Engineer: Which surface does this antibody Fv cover on its target, ribosomal protein uL22 from Syntrophus aciditrophicus?

Target: MEAKATAKYIRISPQKARLVVDLIRGKKVDDAREILNYSRKRSGQIVGKVLKSAFANAVQNPNIDEKILFVKEIFVDQGPSMKRWRARAQGRAASIKKRMSHITVILDEK

Starting design: VH: EVQLVESGGGLVQPGGSLRLSCAASEITFSNYDMRWVRQAPGKGLEWVSDISIRGHTYYADSVKGRFSISRDNSKNTMYLQMSDLRAEDTAVYYCARGPRRRGEGKGVWGQGTTVTVSS VL: DIQMTQSPASLSASVGDRVTISCQASQDVIWALNWYQHKPGRAPKLLIFDANKLQTGVPSRFSGSGSGTHFTLTISSLQPEDIATYYCLQAFGRTSTFGGGTKVEIK

The predicted pose of the binder on its target:
Amino acid sequence: MEAKATAKYIRISPQKARLVVDLIRGKKVDDAREILNYSRKRSGQIVGKVLKSAFANAVQNPNIDEKILFVKEIFVDQGPSMKRWRARAQGRAASIKKRMSHITVILDEK
Amino acid sequence: EVQLVESGGGLVQPGGSLRLSCAASEITFSNYDMRWVRQAPGKGLEWVSDISIRGHTYYADSVKGRFSISRDNSKNTMYLQMSDLRAEDTAVYYCARGPRRRGEGKGVWGQGTTVTVSS
Amino acid sequence: DIQMTQSPASLSASVGDRVTISCQASQDVIWALNWYQHKPGRAPKLLIFDANKLQTGVPSRFSGSGSGTHFTLTISSLQPEDIATYYCLQAFGRTSTFGGGTKVEIK
């Protein structure tokens, strides 16, 4: 029995998100939560929220044994990029590019 | 009406062993995770061990390596084998069904059996 | 390892008072938090499961709230039969941890 959650339009670069995502792929859910808790990074908090949503979806099914849930699949897709403008001390605006991510977590019983 | 009845408590010397039993009155026993919870005199509740419907076992750090939980679904009975008992294991031991989302009758507890570890 | 800090350790209140008990988890336990009532000489009784769901047969004056790391049990109008010790239990993952308990008495 699989359970899935996706968070879209997250203001974090796919590269930064993948560093955290790769740490928890294949882990039991409680081990994954502990890994994310110690990361102390914004990316860990974001991935943790997606994991929480996937877990909530899983436990809605009364036939799932939540103690044996593990991160079966987890991946980051590149979302749209946004340009931002920032004033400079020389009186010029400079463009900066802000990348977004879509993060998907799939849980299953192992 | 579901009832859980613990038995096997008693007085035991430090280093000794004791086996607790939890008999269920319901033929649906095999559909539930089961757990042991204890309460030392003057203390709060402490989770001890769980056993899943698939036989996976889980233990608190304070008892890991000394206690062994098991179940016999044909007898509607769960067991807690306690070894190397210590004074801090003195408590009332409750068996309980786990609160599972898939099953009915959540929150069922026994009345407890007393274990006293004393010289 | 998840630690549960429950407060207050004890309280006294009058019949009809609103009573609030809190639990703080050292890590995010999502909704995997239950509340139990334990009266002397009796088995513990499940009141609230999954943070905010009322167990069948429990009076509606009991309610739970919170998520993540902070959770509360509220008794909207304390009754004489509510004298007990109340415990939270985190049950996220393979281990479970009780809070230290809150003893509730009537003035």

Analyst: Two helices and a neighbouring loop, where charged side chains surround a hydrophobic patch. All structures and binding effects here are computed, not measured. Numbering runs sequentially along each chain; binder residues are marked heavy or light, and the rest are the target's.

Engineer: What do light aspartate 28 to glutamine and light phenylalanine 92 to leucine do to binding?

Analyst: Impair it, by prediction. Light Asp28 starts out salt-bridged to Lys52, and light Phe92 rests on Val29, Asp30, Arg33 and Phe55. The mutant has no reliable pose, and the two effects can't be separated.

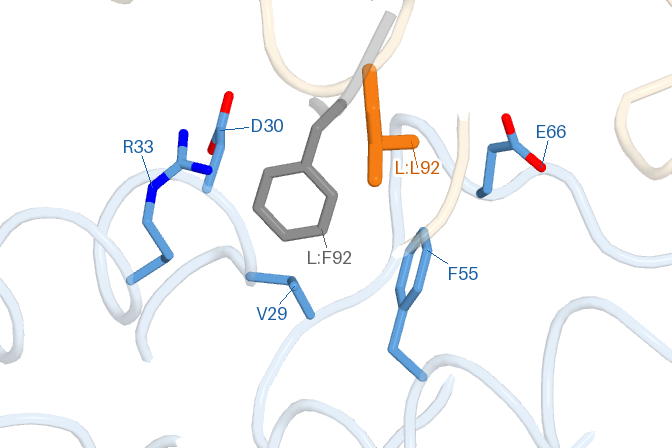
Light phenylalanine 92 to leucine, overlaid on the earlier pose near Val29, Arg33 and Phe55, with the old side chain gray, the new orange and target residues blue. In every panel, a dashed line is a polar contact in that particular model; the text follows the consensus of the predictions, so the two can differ.

Engineer: Gain, loss or no change from heavy arginine 54 to glycine with light arginine 94 to glycine?

Analyst: A large predicted loss. Heavy Arg54 pairs with Glu109, and light Arg94 with Asp30 and Asp31. Glycines can form none of those salt bridges, which may explain why no dependable pose emerges.

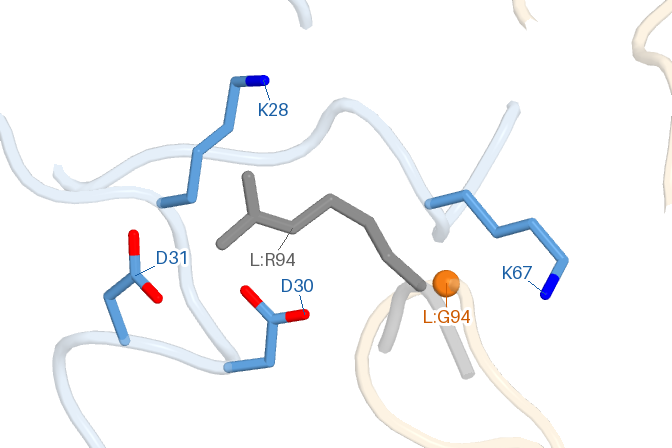
Light arginine 94 to glycine, overlaid on the earlier pose near Asp30 and Asp31.

Engineer: With heavy tyrosine 58 to phenylalanine, would the binder hold more firmly?

Analyst: Yes, the prediction is firmer. Without its hydroxyl, the CDR-H2 ring keeps Lys67 and also reaches Ile68, while heavy Ser52 gains a hydrogen bond to Asp65. A less polar ring seems to suit those carbon-rich side chains. This becomes the best design so far.

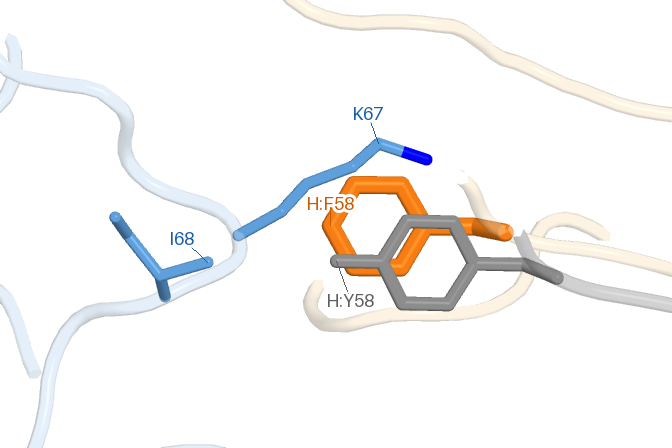
Heavy tyrosine 58 to phenylalanine, beside Lys67 and Ile68.

Engineer: How do heavy histidine 56 to arginine and light arginine 94 to serine affect binding?

Analyst: They impair it badly in the model. Heavy Arg56 keeps the Ile68 contact and adds a hydrogen bond to Lys110's backbone. Light Ser94 hydrogen-bonds to Asp30 but forfeits both salt bridges, a plausible cause that this pair doesn't isolate.

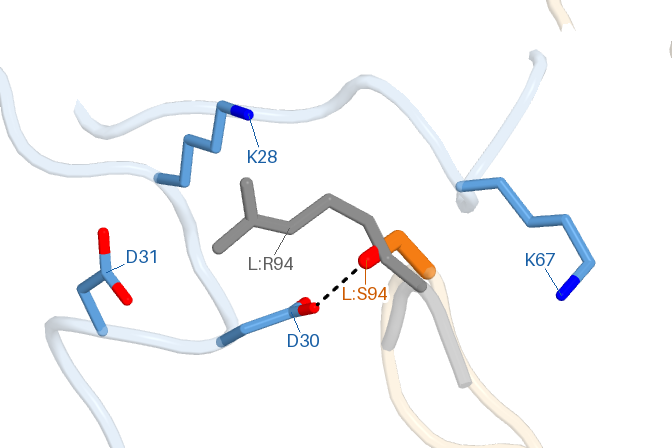
Light arginine 94 to serine, beside Asp30 and Asp31.

Engineer: Gain or loss from light arginine 94 to tyrosine alone?

Analyst: A large computed loss, with no trustworthy pose. A neutral ring cannot balance Asp30 and Asp31, so this CDR-L3 charge probably helps anchor the binder.

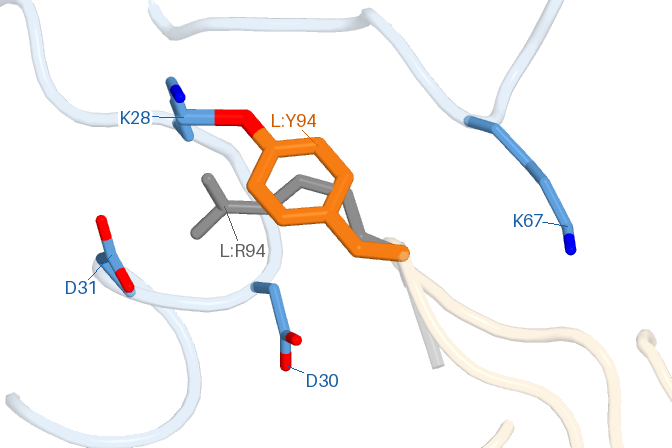
Light arginine 94 to tyrosine, with Lys28, Asp30 and Asp31.

Engineer: Would heavy aspartate 33 to leucine with light alanine 32 to lysine give a firmer hold?

Analyst: Yes, a firmer one is predicted. Neither original residue makes steady contact. Now heavy Leu33 lies against Lys67, and light Lys32 touches Phe55 and forms a salt bridge with Glu66. Either could supply the benefit, and both carry forward in the best design so far.

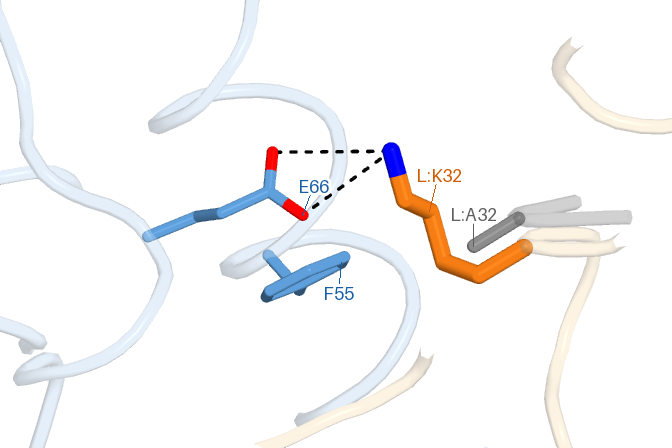
Light alanine 32 to lysine, beside Phe55 and Glu66.

Engineer: On that background, what does light arginine 94 to tyrosine do?

Analyst: It impairs predicted binding. This time the ring settles against Lys28, Asp30 and Asp31 and hydrogen-bonds to Asp31, apparently a poor substitute for two salt bridges.

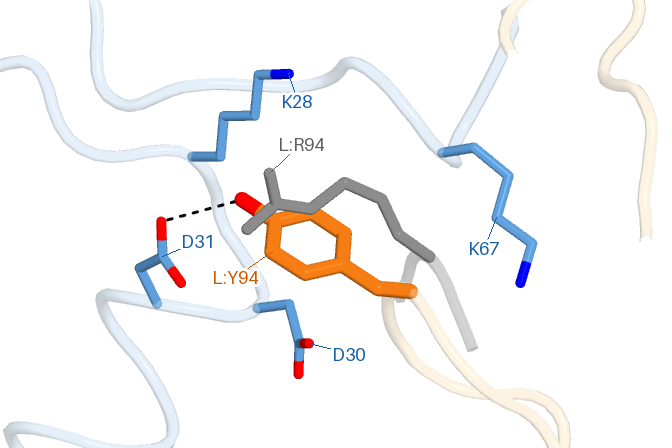
Light arginine 94 to tyrosine, beside Lys28, Asp30 and Asp31.

Engineer: Gain, loss or no change from heavy arginine 102 to threonine?

Analyst: Essentially no predicted change. Threonine gives up the contacts with Gln60, including a backbone hydrogen bond, but keeps Pro62. This CDR-H3 arginine has no salt bridge to lose, perhaps making it dispensable. The best design so far stays.

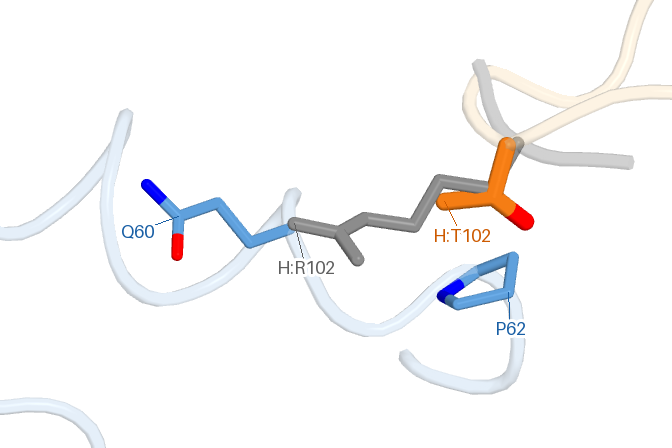
Heavy arginine 102 to threonine, near Gln60 and Pro62.

Engineer: Would the binder hold more firmly with light arginine 94 to phenylalanine?

Analyst: No, far less firmly in the model. The ring meets the same three residues as tyrosine, but offers the aspartates neither charge nor hydroxyl. Merely covering them seems insufficient.

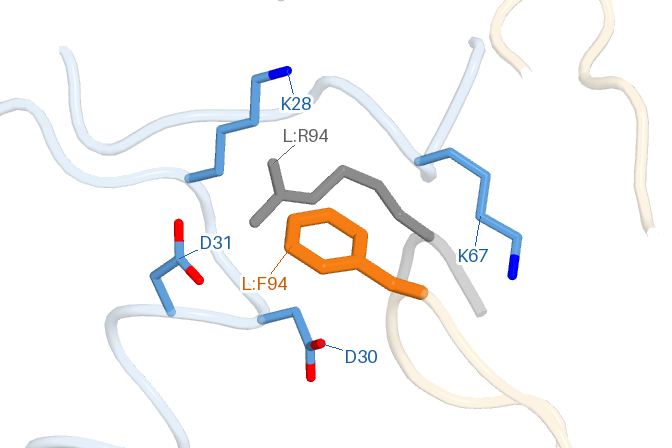
Light arginine 94 to phenylalanine, beside Lys28, Asp30 and Asp31.

Engineer: And the effect of heavy arginine 54 to histidine with light phenylalanine 92 to valine?

Analyst: Predicted binding suffers greatly. Heavy His54 keeps a hydrogen bond to Asn63's backbone but loses Asp65, Ile68 and the Glu109 salt bridge. Light Val92 retains only Phe55. Both shorter side chains shed contacts, so neither takes sole blame.

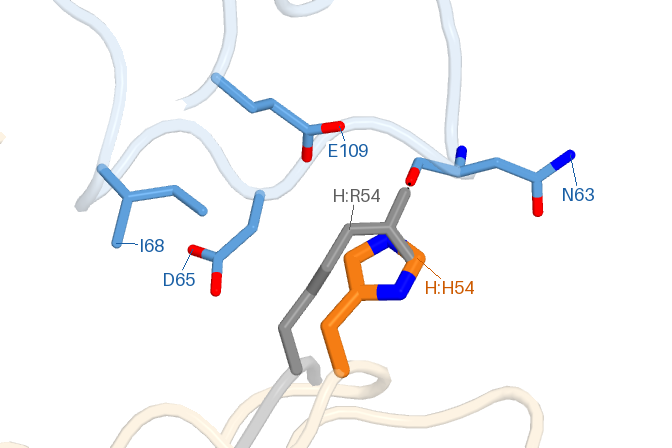
Heavy arginine 54 to histidine, near Asn63, Asp65, Ile68 and Glu109.

Engineer: Gain or loss from light phenylalanine 92 to leucine by itself?

Analyst: A predicted loss. Leucine keeps Arg33 and Phe55 but misses Val29 and Asp30. The broad, flat ring probably fills this spot better.

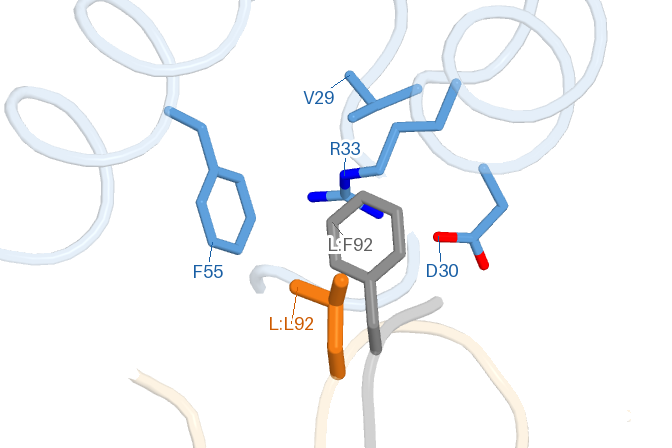
Light phenylalanine 92 to leucine, among Val29, Asp30, Arg33 and Phe55.

Engineer: Would pairing that change with heavy isoleucine 53 to asparagine make the hold firmer?

Analyst: No, it is modelled as less firm than the best design so far. Light Leu92 has the same gaps, and heavy Asn53 only grazes Asn63 and Asp65, where isoleucine sits snugly. The asparagine's own effect remains unclear.

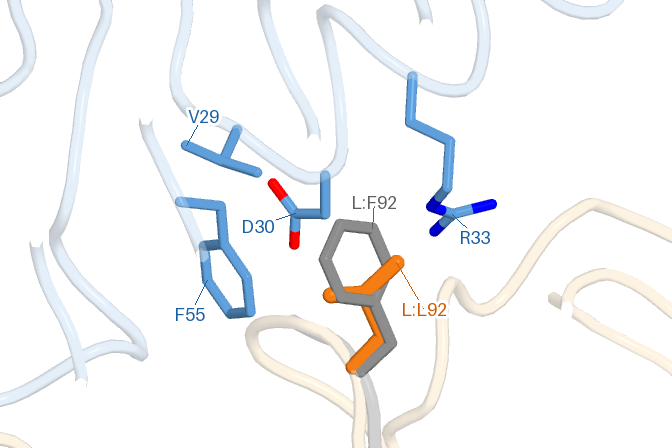
Light phenylalanine 92 to leucine, with Val29, Asp30, Arg33 and Phe55.

Engineer: What does light phenylalanine 92 to methionine do to binding?

Analyst: Impairs it severely, by prediction. Methionine also keeps only Arg33 and Phe55, suggesting that being hydrophobic isn't enough here. The contacts don't explain why it fares worse than leucine.

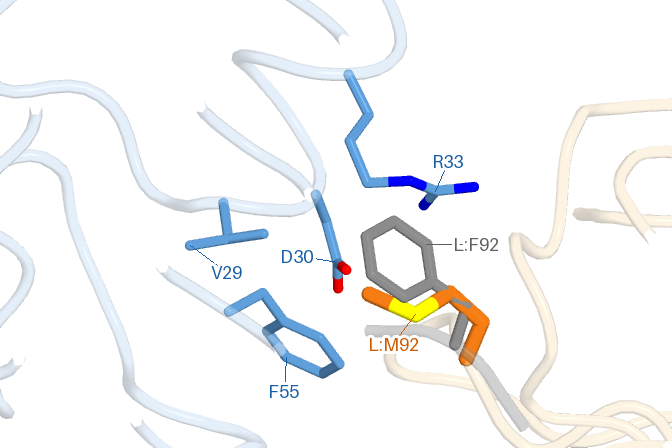
Light phenylalanine 92 to methionine, among Val29, Asp30, Arg33 and Phe55.

Engineer: Gain, loss or no change from light lysine 32 to leucine?

Analyst: A computed loss. Leucine still touches Phe55 but cannot pair with Glu66, which suggests the lysine's charge matters in its own right.

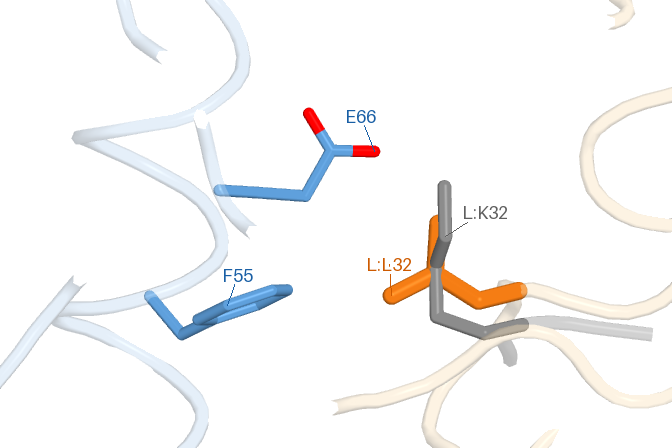
Light lysine 32 to leucine, beside Phe55 and Glu66.

Engineer: Would light aspartate 28 to glycine give a firmer hold?

Analyst: No, a weaker one is expected. The aspartate now leans on Arg33, whereas glycine just brushes Asn37. Despite new hydrogen bonds elsewhere, light Ile30 loses Lys52 and light Trp31 loses Ala56 and Val59. Glycine's flexibility may unsettle CDR-L1.

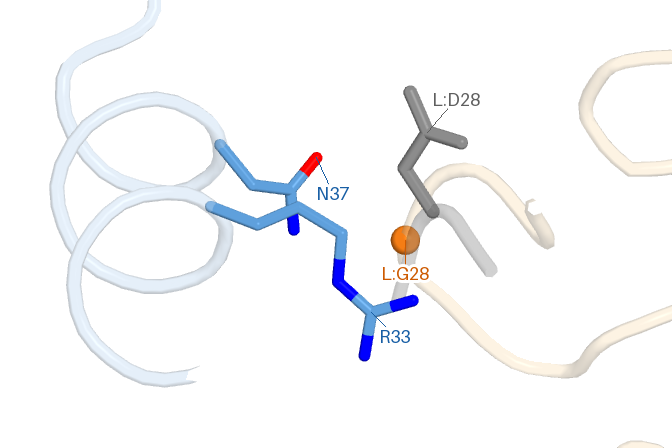
Light aspartate 28 to glycine, near Arg33 and Asn37.

Engineer: How does light isoleucine 30 to tryptophan affect binding?

Analyst: It improves it in the prediction. Isoleucine touches only Lys52, while tryptophan spans Val29, Arg33, Leu51, Lys52 and Phe55. The large ring system likely covers hydrophobic surface across both helices. This mutant becomes the best design so far.

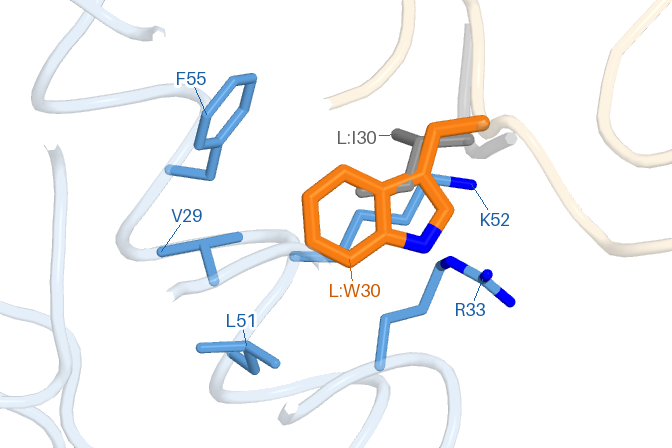
Light isoleucine 30 to tryptophan, among Val29, Arg33, Leu51, Lys52 and Phe55.

Engineer: Gain or loss from light tryptophan 31 to phenylalanine?

Analyst: Neither, as predicted binding is about level. The smaller ring keeps Phe55 and Ala56 and trades Lys52 for Val59. Either aromatic seems adequate, and tryptophan stays.

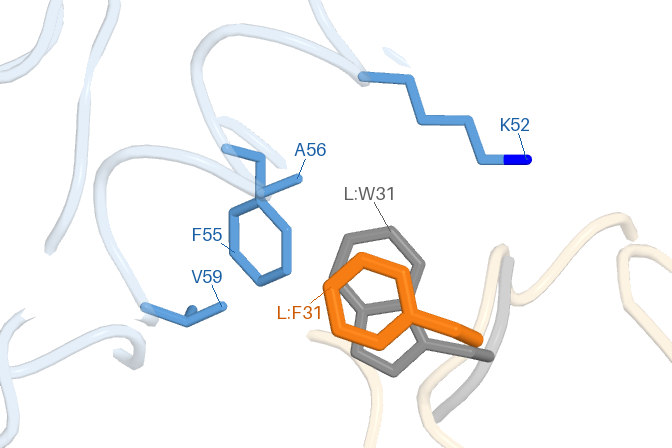
Light tryptophan 31 to phenylalanine, along Lys52, Phe55, Ala56 and Val59.

Engineer: Would the binder hold more firmly with light glycine 93 to methionine?

Analyst: No, about as firmly in the model. Methionine keeps the backbone hydrogen bond to Lys67 and adds packing against Val29, Asp30, Phe55 and Lys67. However, light Arg94 loses its backbone bond to Asp30 and heavy Arg100 its bond to Asn63, possibly cancelling the benefit. Glycine stays.

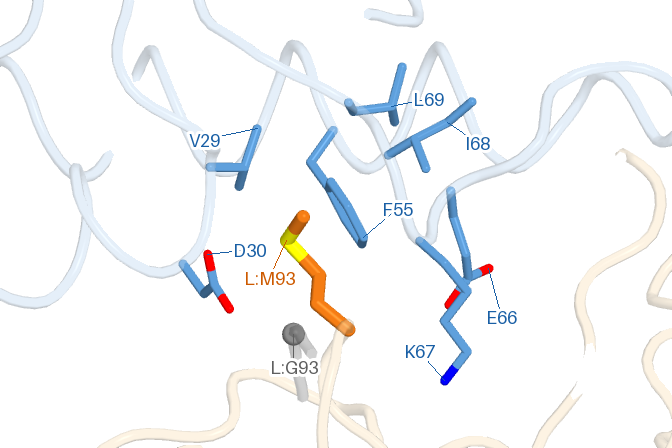
Light glycine 93 to methionine, near Val29, Asp30, Phe55 and Lys67.

Engineer: Which design is best overall?

Analyst: The one carrying heavy Leu33 and Phe58 with light Trp30 and Lys32. Its predicted binding is far better than the starting design's, with a confidently modelled interface.

Final design: VH: EVQLVESGGGLVQPGGSLRLSCAASEITFSNYLMRWVRQAPGKGLEWVSDISIRGHTFYADSVKGRFSISRDNSKNTMYLQMSDLRAEDTAVYYCARGPRRRGEGKGVWGQGTTVTVSS VL: DIQMTQSPASLSASVGDRVTISCQASQDVWWKLNWYQHKPGRAPKLLIFDANKLQTGVPSRFSGSGSGTHFTLTISSLQPEDIATYYCLQAFGRTSTFGGGTKVEIK

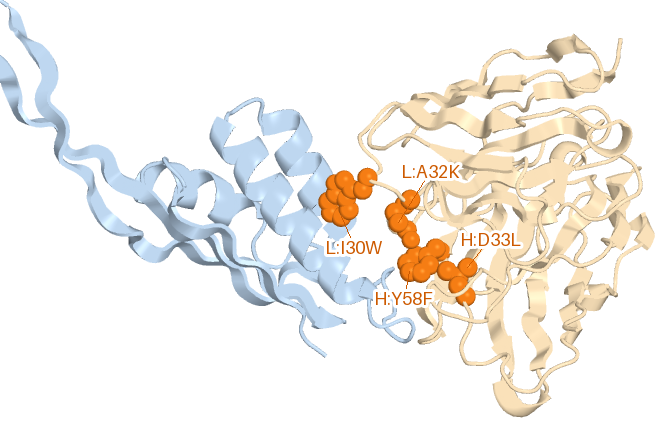
The final complex, with the target pale blue, the binder pale orange and side chains that differ from the start as orange spheres.

Engineer: So what does this target want from a binder?

Analyst: The predictions favor aromatic bulk on the helices, with light Trp30 and Phe92 around Arg33 and either tryptophan or phenylalanine at light 31. They favor positive charges facing acidic residues: light Arg94 at Asp30 and Asp31, light Lys32 at Glu66, and probably heavy Arg54 at Glu109, though that one only changes in pairs. Beside Lys67 they favor nonpolar side chains, namely heavy Phe58 and perhaps heavy Leu33.

They disfavor neutral replacements for those charges, aliphatic side chains at light 92 and glycine at light 28. Heavy 102 and light 93 tolerate the changes tried, and extra contacts alone don't guarantee better predicted binding.